# An antibody Fv against a Trichoderma stress-response A/B barrel protein

The starting design is an antibody Fv that sits across helices, a strand and nearby loops of a stress-response A/B barrel domain-containing protein from Trichoderma. All structures and outcomes here are predicted, not measured, and real binding may differ.

Target: MSITHLILVAFKPEAEAEAVRKVCSGVLALKDNCLTADTKTPYIKSITGGINSSPEGFTNGYTYAFVVEFNSTEDRDYYVKQDTAHRSLVDGALPYIQQLCIVDYTPGVF

Starting design: VH: EVQLVESGGGLVQPGGSLRLSCAASGYTSDQHIWHWVRQAPGKGLEWVGYNVAGLFMDNYNEKFKGRFTISSDKSKNTAYLQMNSLRAEDTAVYYCSRVELLTNSYYWGQGTLVTVSS VL: DIQMTQSPSSLSASVGDRVTITCRASQAVDNLLAWYQQKPGKAPKLLIYSAKKLQTGVPSRFSGSGSGTDFTLTISSLQPEDFATYYCQEYYRLPWTFGQGTKVEIK

In silico complex, binder last:
């Protein structure tokens, strides 16, 4: 079952633009850097992301969004709980983060 | 207003184990980070590690080489520091600290003393 | 590991004095630098985060400056309650590290 992993991010107001760009580039690079434990091959189906350009007043302060697609719940669980490239990215990003919203769903399941 | 209360400190022999607890009360949020920081008598502060249970993240100062484990129990609003294979140099006051991300509010417990001596 | 060096290690000052404490990182830490105050027998108290941001409830006589490797905590007019030990801390790269401390004593 494929999994869509949605991340909304609000960065701290004092986070410098260069630091924010590095975090965002690091998230996109996880497509190539996240590898299976056994065969050391990429397992993320896709990553996209960008600045929240919504003109509507319902953003709740979130300024960036990322969408990560996985081929299975097992791949998503490994990514979240064990993947060292992901963990390293998160360790470096946390000091800049004001707020997160994370939503996972199986496409087409309501 | 969050309050943190540490417990579980005491006297232990070298090679022994202790589990420290840090219970949070008052208004709290899901987006927070637990830290443990220690201070040997007459010395400065040393970061031990952190835990973010909601993100399945924990990390440690490598000097402890797997002897220390940080965890948390969301239902009890409590963080834990499990210390194994204790050495004399682990004698310190151990503080828990909690950062509430949304407010950037930092809270500290009063500390609990661990004495490792034969 | 990033090493944080504070200067001076101690100082004596009088109420009303302007006090400056410096902190140097062995490598750049962006603006991810905090300042803490600790009194004997008490937990540390956060004063400044992100190098320059004053924590809520901290008096405006405290200020932070700097970025990269060189940082400064300034107390513009020392008060009796400000006699304590001050620590800087970087939170840029694990393991996060503290400076060795600066003790501010009454003259």
């Amino acid at each position: 079952m494929s999994i869509t992993h949605l991340i909304l991010v609000a960065f701290k107001p004092e986070a410098e633009a260069e630091a924010v760009r590095k975090v965002c580039s690091g998230v996109l690079a996880l497509k190539d850097n996240c590898l299976t434990a056994d065969t050391k091959t990429p397992y993320i189906k896709s990553i996209t992301g960008g600045i929240n350009s919504s003109p509507e007043g319902f953003t709740n302060g979130y300024t960036y969004a990322f969408v990560v697609e996985f081929n299975s719940t097992e791949d998503r669980d490994y990514y979240v709980k064990q993947d060292t490239a992901h963990r390293s990215l998160v360790d470096g990003a946390l000091p800049y983060i004001q707020q997160l919203c994370i939503v996972d769903y199986t496409p087409g399941v309501f | 207003e969050v309050q943190l209360v540490e417990s579980g400190g005491g006297l232990v022999q070298p090679g022994g184990s202790l589990r420290l607890s840090c219970a949070a009360s008052g208004y709290t949020s899901d987006q927070h980070i637990w830290h443990w920081v220690r201070q040997a008598p007459g010395k400065g502060l040393e970061w031990v590690g952190y835990n973010v249970a909601g993100l399945f993240m924990d990390n440690y100062n490598e000097k402890f080489k797997g002897r220390f484990t940080i965890s948390s129990d969301k239902s009890k609003n409590t963080a834990y520091l499990q210390m194994n294979s204790l050495r004399a140099e682990d004698t310190a006051v151990y503080y828990c600290s909690r950062v509430e991300l949304l407010t950037n509010s930092y809270y500290w417990g009063q500390g609990t003393l661990v004495t490792v001596s034969s | 590991d990033i090493q944080m060096t504070q200067s001076p290690s101690s100082l004596s000052a009088s109420v009303g004095d302007r006090v400056t404490i410096t902190c140097r990182a062995s490598q750049a830490v962006d603006n991810l630098l905090a300042w803490y105050q600790q009194k004997p027998g008490k937990a540390p108290k956060l004063l400044i985060y992100s190098a320059k941001k004053l924590q809520t409830g901290v008096p405006s006589r405290f200020s932070g400056s700097g970025s990269g490797t060189d940082f400064t905590l300034t107390i513009s007019s020392l008060q009796p309650e400000d006699f304590a030990t001050y620590y800087c801390q970087e939170y840029y790269r694990l393991p996060w590290t503290f400076g060795q401390g600066t003790k501010v004593e009454i003259k």

Binder residues carry H: or L: for the heavy or light chain, target residues have no prefix, and numbering is sequential along each chain.

CDR-H2 lies against Val80, Lys81, Arg87, Val90 and Asp91, while CDR-H1 and CDR-H3 hydrogen-bond to the strand running from Gln98 to Leu100. The light chain covers Pro95 and Tyr96 and reaches the loop bearing Glu14. Each trial mutates the parent, meaning the best design so far, and is compared with it.

## The heavy-chain loops

Trial 1 combines H:Asn104 to Asp with L:Val29 to Ile. The asparagine hydrogen-bonds to Gln98, and the valine has no lasting contact. The pair outperforms the parent in silico, and both are carried forward. H:Asp104 keeps the hydrogen bond and adds a salt bridge to Lys12, despite lying near the acidic Glu14, which now pairs with L:Lys53. L:Ile29 stays off the target, so the new charge is the likelier cause, though the mutations are not tested separately.

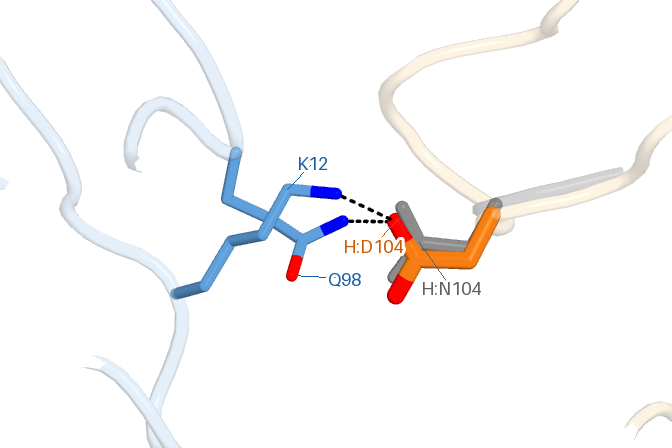
H:Asn104 to Asp beside Lys12 and Gln98, with the old side chain gray, the new one orange and target residues blue. These views use one predicted model apiece and draw its polar contacts as dashes; the text counts only contacts that most of the models share.

Trial 2 changes H:Val52 to Ile and H:Leu102 to Tyr. The valine grazes Leu94, while the leucine rests on Gln99 and hydrogen-bonds to Gln98 through its backbone. This design scores below the parent and is dropped. H:Tyr102 keeps the same contacts and H:Ile52 settles against Leu94, but H:Tyr50 loses its packing there and H:Leu55 leaves Leu100. Extra bulk at either site may displace neighbors.

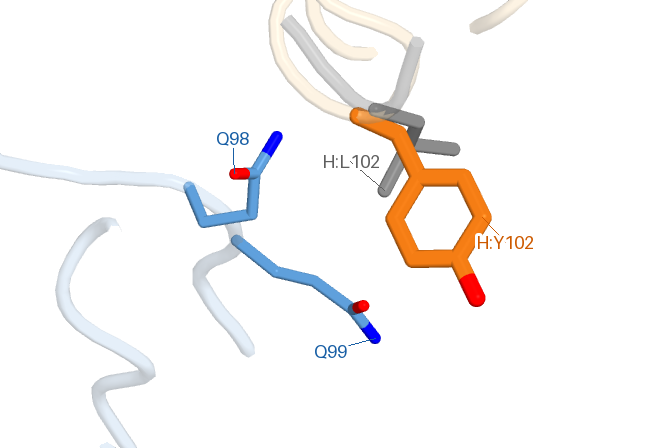
H:Leu102 to Tyr, with Gln98 and Gln99.

In trial 3, H:Asp58 to Pro replaces a residue that holds Arg87 by a salt bridge and a backbone hydrogen bond. The mutant underperforms in silico. Proline keeps the backbone bond, but the salt bridge goes, as does the bond from the H:Phe56 backbone to Arg87. The acid probably helps position that arginine.

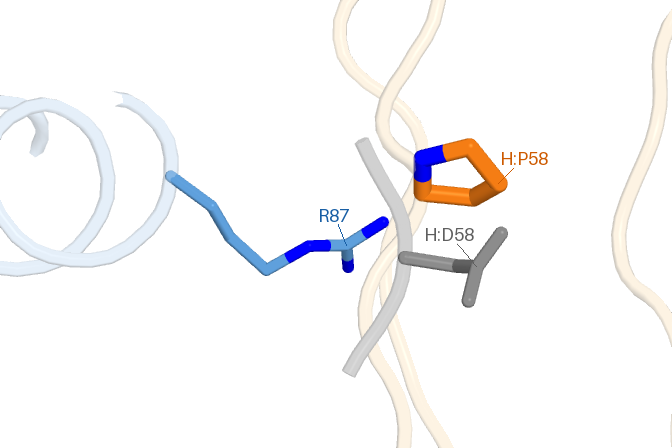
H:Asp58 to Pro, with Arg87.

## The light chain at Pro95 and Glu14

Trial 4, L:Tyr91 to Phe, removes the hydroxyl from a ring lying against Pro95. It scores level with the parent, which is retained. Phenylalanine makes the same contact, suggesting that the hydroxyl contributes little.

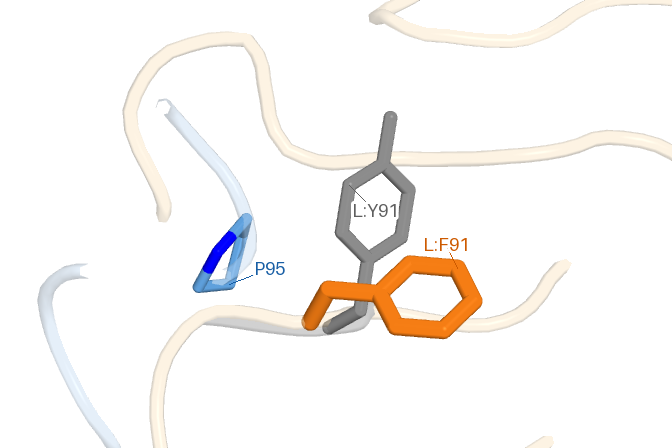
L:Tyr91 to Phe, with the target's Pro95.

Trial 5 is L:Ser50 to Lys, where the serine touches Glu14 and hydrogen-bonds to it. The result scores far below the parent. Lysine does form a salt bridge with Glu14, but H:Leu101 and H:Asp104 lose their hydrogen bonds to Gln98, and H:Leu102 comes off Gln99. The long side chain may disturb how CDR-H3 meets the strand.

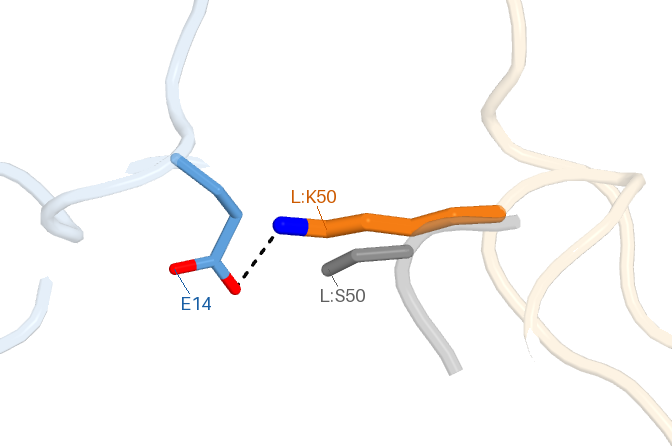
L:Ser50 to Lys, with Glu14.

## Around Asp91

Trial 6 takes H:Tyr50 to Leu. The tyrosine hydrogen-bonds to Asp91 and leans on Leu94. In silico, the mutant underperforms by a wide margin. Leucine still reaches Leu94 but cannot bond to Asp91, and both H:Phe56 and H:Met57 lose contacts with Arg87. The tyrosine's bond plausibly steadies CDR-H2 along this helix.

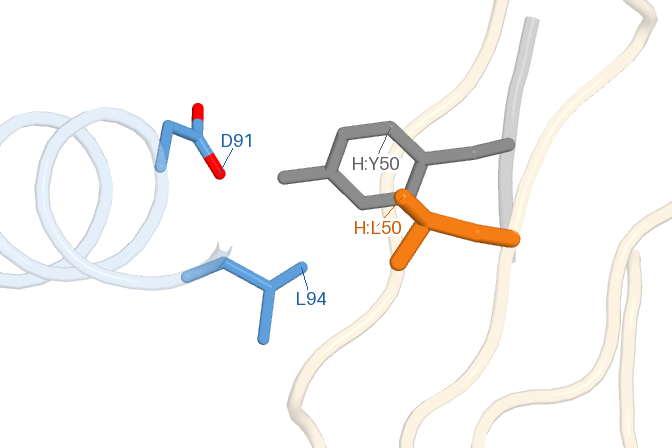
H:Tyr50 to Leu, with the target's Asp91 and Leu94.

Trial 7, L:Pro95 to Leu, alters a CDR-L3 residue with no persistent target contact. It scores above the parent and is carried forward. The leucine only brushes Asp91, but the surroundings rearrange: H:Val52 and H:Leu55 replace H:Tyr50 against Leu94, and H:Met57 meets Asp91 as H:Asn59 loses its bond there. The benefit looks indirect, perhaps arising from a less constrained loop backbone.

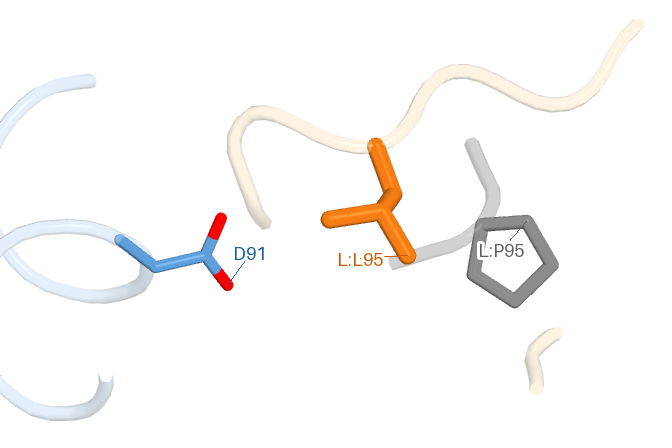
L:Pro95 to Leu, with Asp91.

Trial 8 pairs L:Leu32 to Phe with L:Leu94 to Lys. L:Leu32 sits against Tyr96, and L:Leu94 nestles among the target's Asp91, Leu94 and Pro95, its backbone hydrogen-bonded to Asp91. The design scores far below the parent. It cannot be placed reliably on the target, so there are no new contacts to interpret. Putting a charge in a largely nonpolar niche is a plausible cause, but the larger ring could also be responsible.

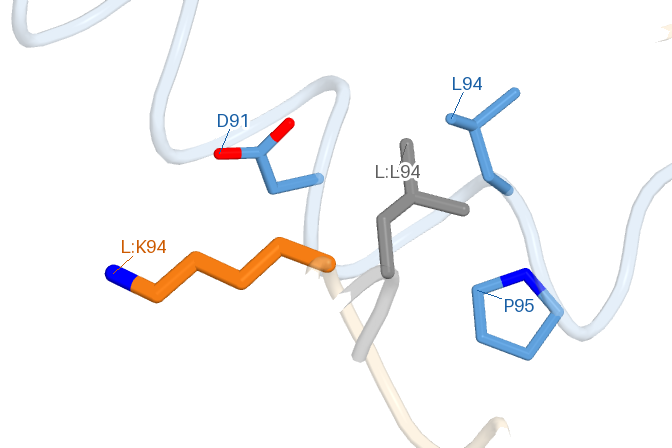
L:Leu94 to Lys, with the target's Asp91, Leu94 and Pro95.

## Tyr96 and the acidic loop

Trial 9 changes L:Leu32 to Glu, again replacing the leucine against Tyr96. This mutant underperforms the parent in silico. Glutamate still touches the ring, and L:Asn31 gains a hydrogen bond to Glu16 while L:Ser50 loses its bond to Glu14. Another acid is probably unwelcome near these glutamates.

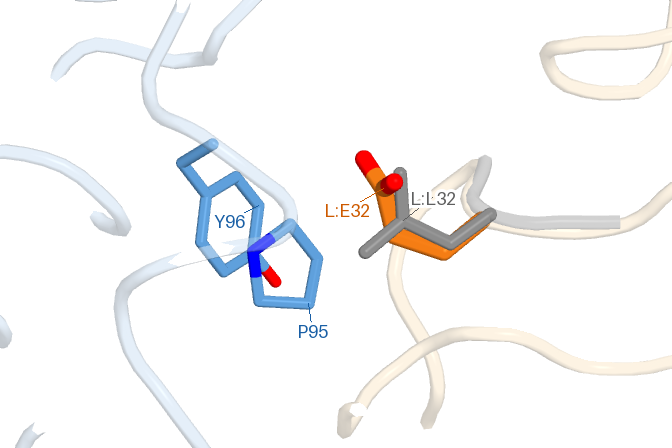
L:Leu32 to Glu, with the target's Pro95 and Tyr96.

In trial 10, L:Lys53 to Ser replaces the salt-bridge partner of Glu14. The design scores about the same, and the parent stays. The new serine makes no lasting contact, and L:Ser50 also lets go of Glu14, so these interactions appear to count for little.

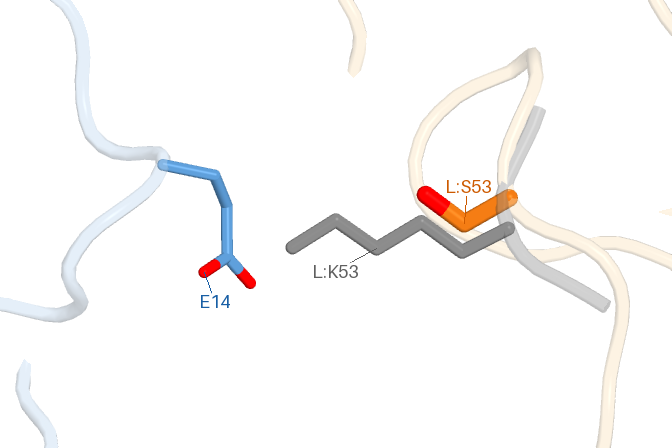
L:Lys53 to Ser, with Glu14.

Trial 11 is L:Asp30 to Phe. The aspartate hydrogen-bonds to Tyr96 but lies close to the like-charged Glu16. The mutant scores neither above nor below the parent and is not kept. Its ring spreads over Glu16, Glu18, Ala19 and Tyr96. New packing and relief of repulsion may simply balance the lost hydrogen bond.

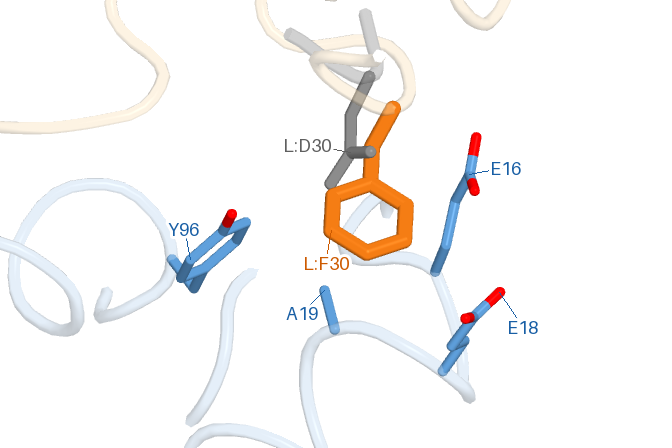
L:Asp30 to Phe, with Glu16, Glu18, Ala19 and Tyr96.

## The CDR3 loops and CDR-H2

Trial 12, L:Leu95 to Ala, trims the side chain that skims Asp91. It scores on a par with the parent, so leucine remains. Alanine touches Asp91 just as lightly, which suggests that the earlier gain owes more to removing proline than to adding leucine.

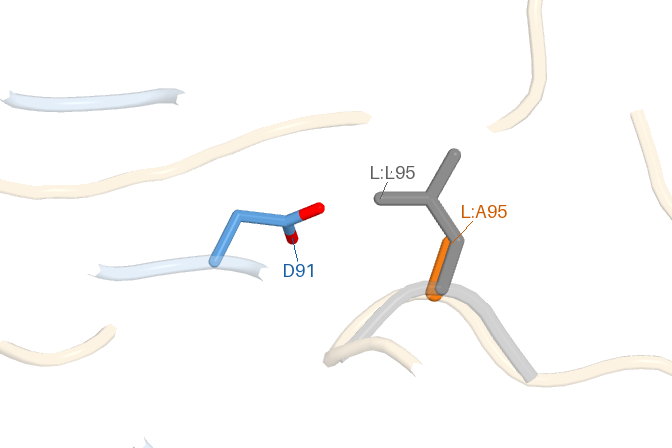
L:Leu95 to Ala, with Asp91.

Trial 13 combines H:Leu101 to Phe with H:Asp104 to Ile. The leucine contacts Leu94 and bonds to Gln98 through its backbone, while the aspartate, near Glu14, forms the salt bridge with Lys12. Together they underperform the parent in silico. The new side chains still touch Leu94 and Lys12, but both polar links vanish, and H:Ile33 and H:Leu55 withdraw from Leu94. Either mutation could account for the decline.

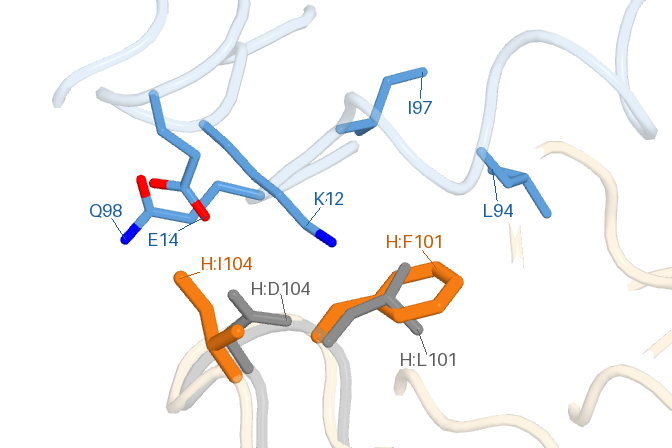
H:Leu101 to Phe and H:Asp104 to Ile, with the target's Lys12, Glu14, Leu94, Ile97 and Gln98.

Trial 14 takes L:Tyr92 to Met. The tyrosine makes only glancing contact with Lys22, Gly92, Pro95 and Tyr96. The mutant matches the parent in silico and is not adopted. Methionine grazes the same residues apart from Lys22, so neither side chain seems to bear much load.

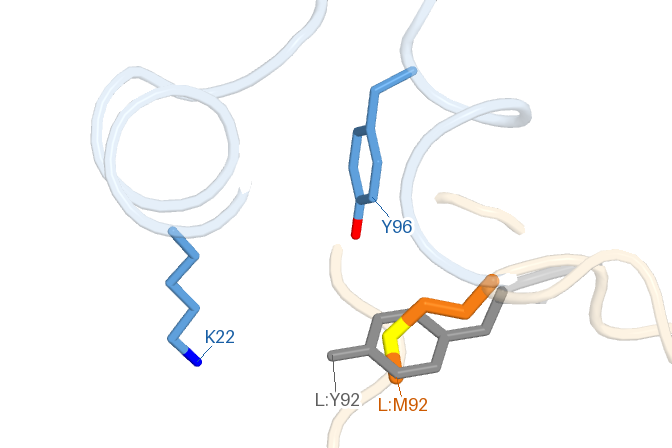
L:Tyr92 to Met, with Lys22 and Tyr96.

Trial 15, H:Met57 to Leu, replaces a side chain lying along Arg87, Val90 and Asp91. It scores about even with the parent, which stands. Leucine keeps Arg87 and Val90, apparently enough here, although H:Ile33 and H:Leu101 lose contact with Leu94.

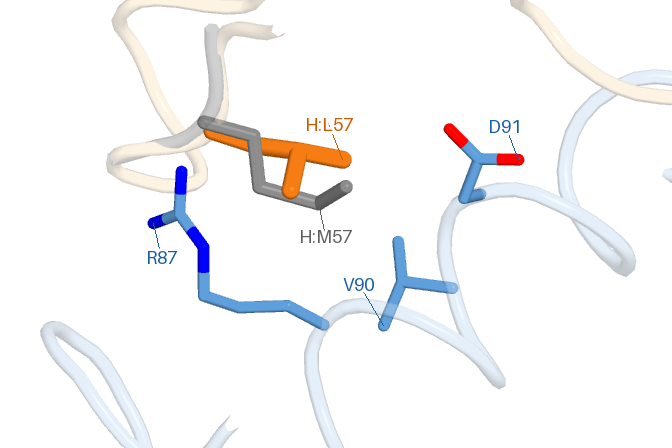
H:Met57 to Leu, with Arg87, Val90 and Asp91.

## The whole interface

The best design comes from trial 7 and carries H:Asn104 to Asp, L:Val29 to Ile and L:Pro95 to Leu. It scores far above the starting design, and its interface is predicted with confidence.

Final design: VH: EVQLVESGGGLVQPGGSLRLSCAASGYTSDQHIWHWVRQAPGKGLEWVGYNVAGLFMDNYNEKFKGRFTISSDKSKNTAYLQMNSLRAEDTAVYYCSRVELLTDSYYWGQGTLVTVSS VL: DIQMTQSPSSLSASVGDRVTITCRASQAIDNLLAWYQQKPGKAPKLLIYSAKKLQTGVPSRFSGSGSGTDFTLTISSLQPEDFATYYCQEYYRLLWTFGQGTKVEIK

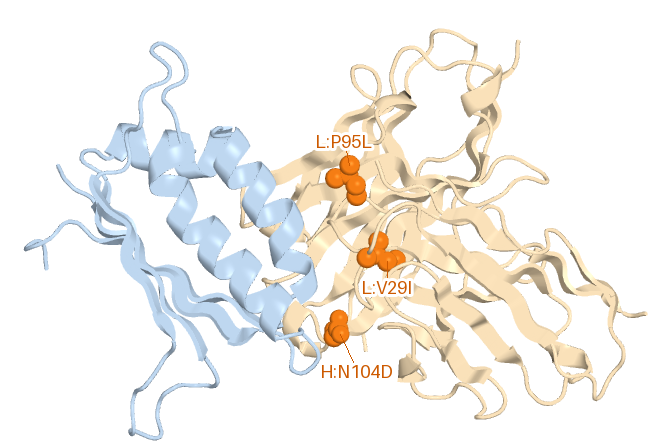
The final complex, with the target pale blue, the binder pale orange and side chains that differ from the start as orange spheres.

The predictions favor a binder that grips the helical surface from Arg87 to Tyr96 while keeping the CDR-H3 backbone bonded to Gln98. The preferred polar partners are H:Asp58 for Arg87, H:Tyr50 for Asp91 and, judging from paired mutations, H:Asp104 for Lys12. Around them, the models favor uncharged packing: methionine or leucine at H:57, an aromatic ring at L:91, leucine at L:32 and probably leucine at L:94. At L:95, leucine or alanine is preferable to proline.

L:30, L:53 and L:92 tolerate the substitutions tried, without gain. The predictions argue against lysine at L:50, an acid at L:32, and enlarging H:52 and H:102 together. A new contact, even a salt bridge, is not expected to improve binding if it costs the hydrogen bonds to the strand.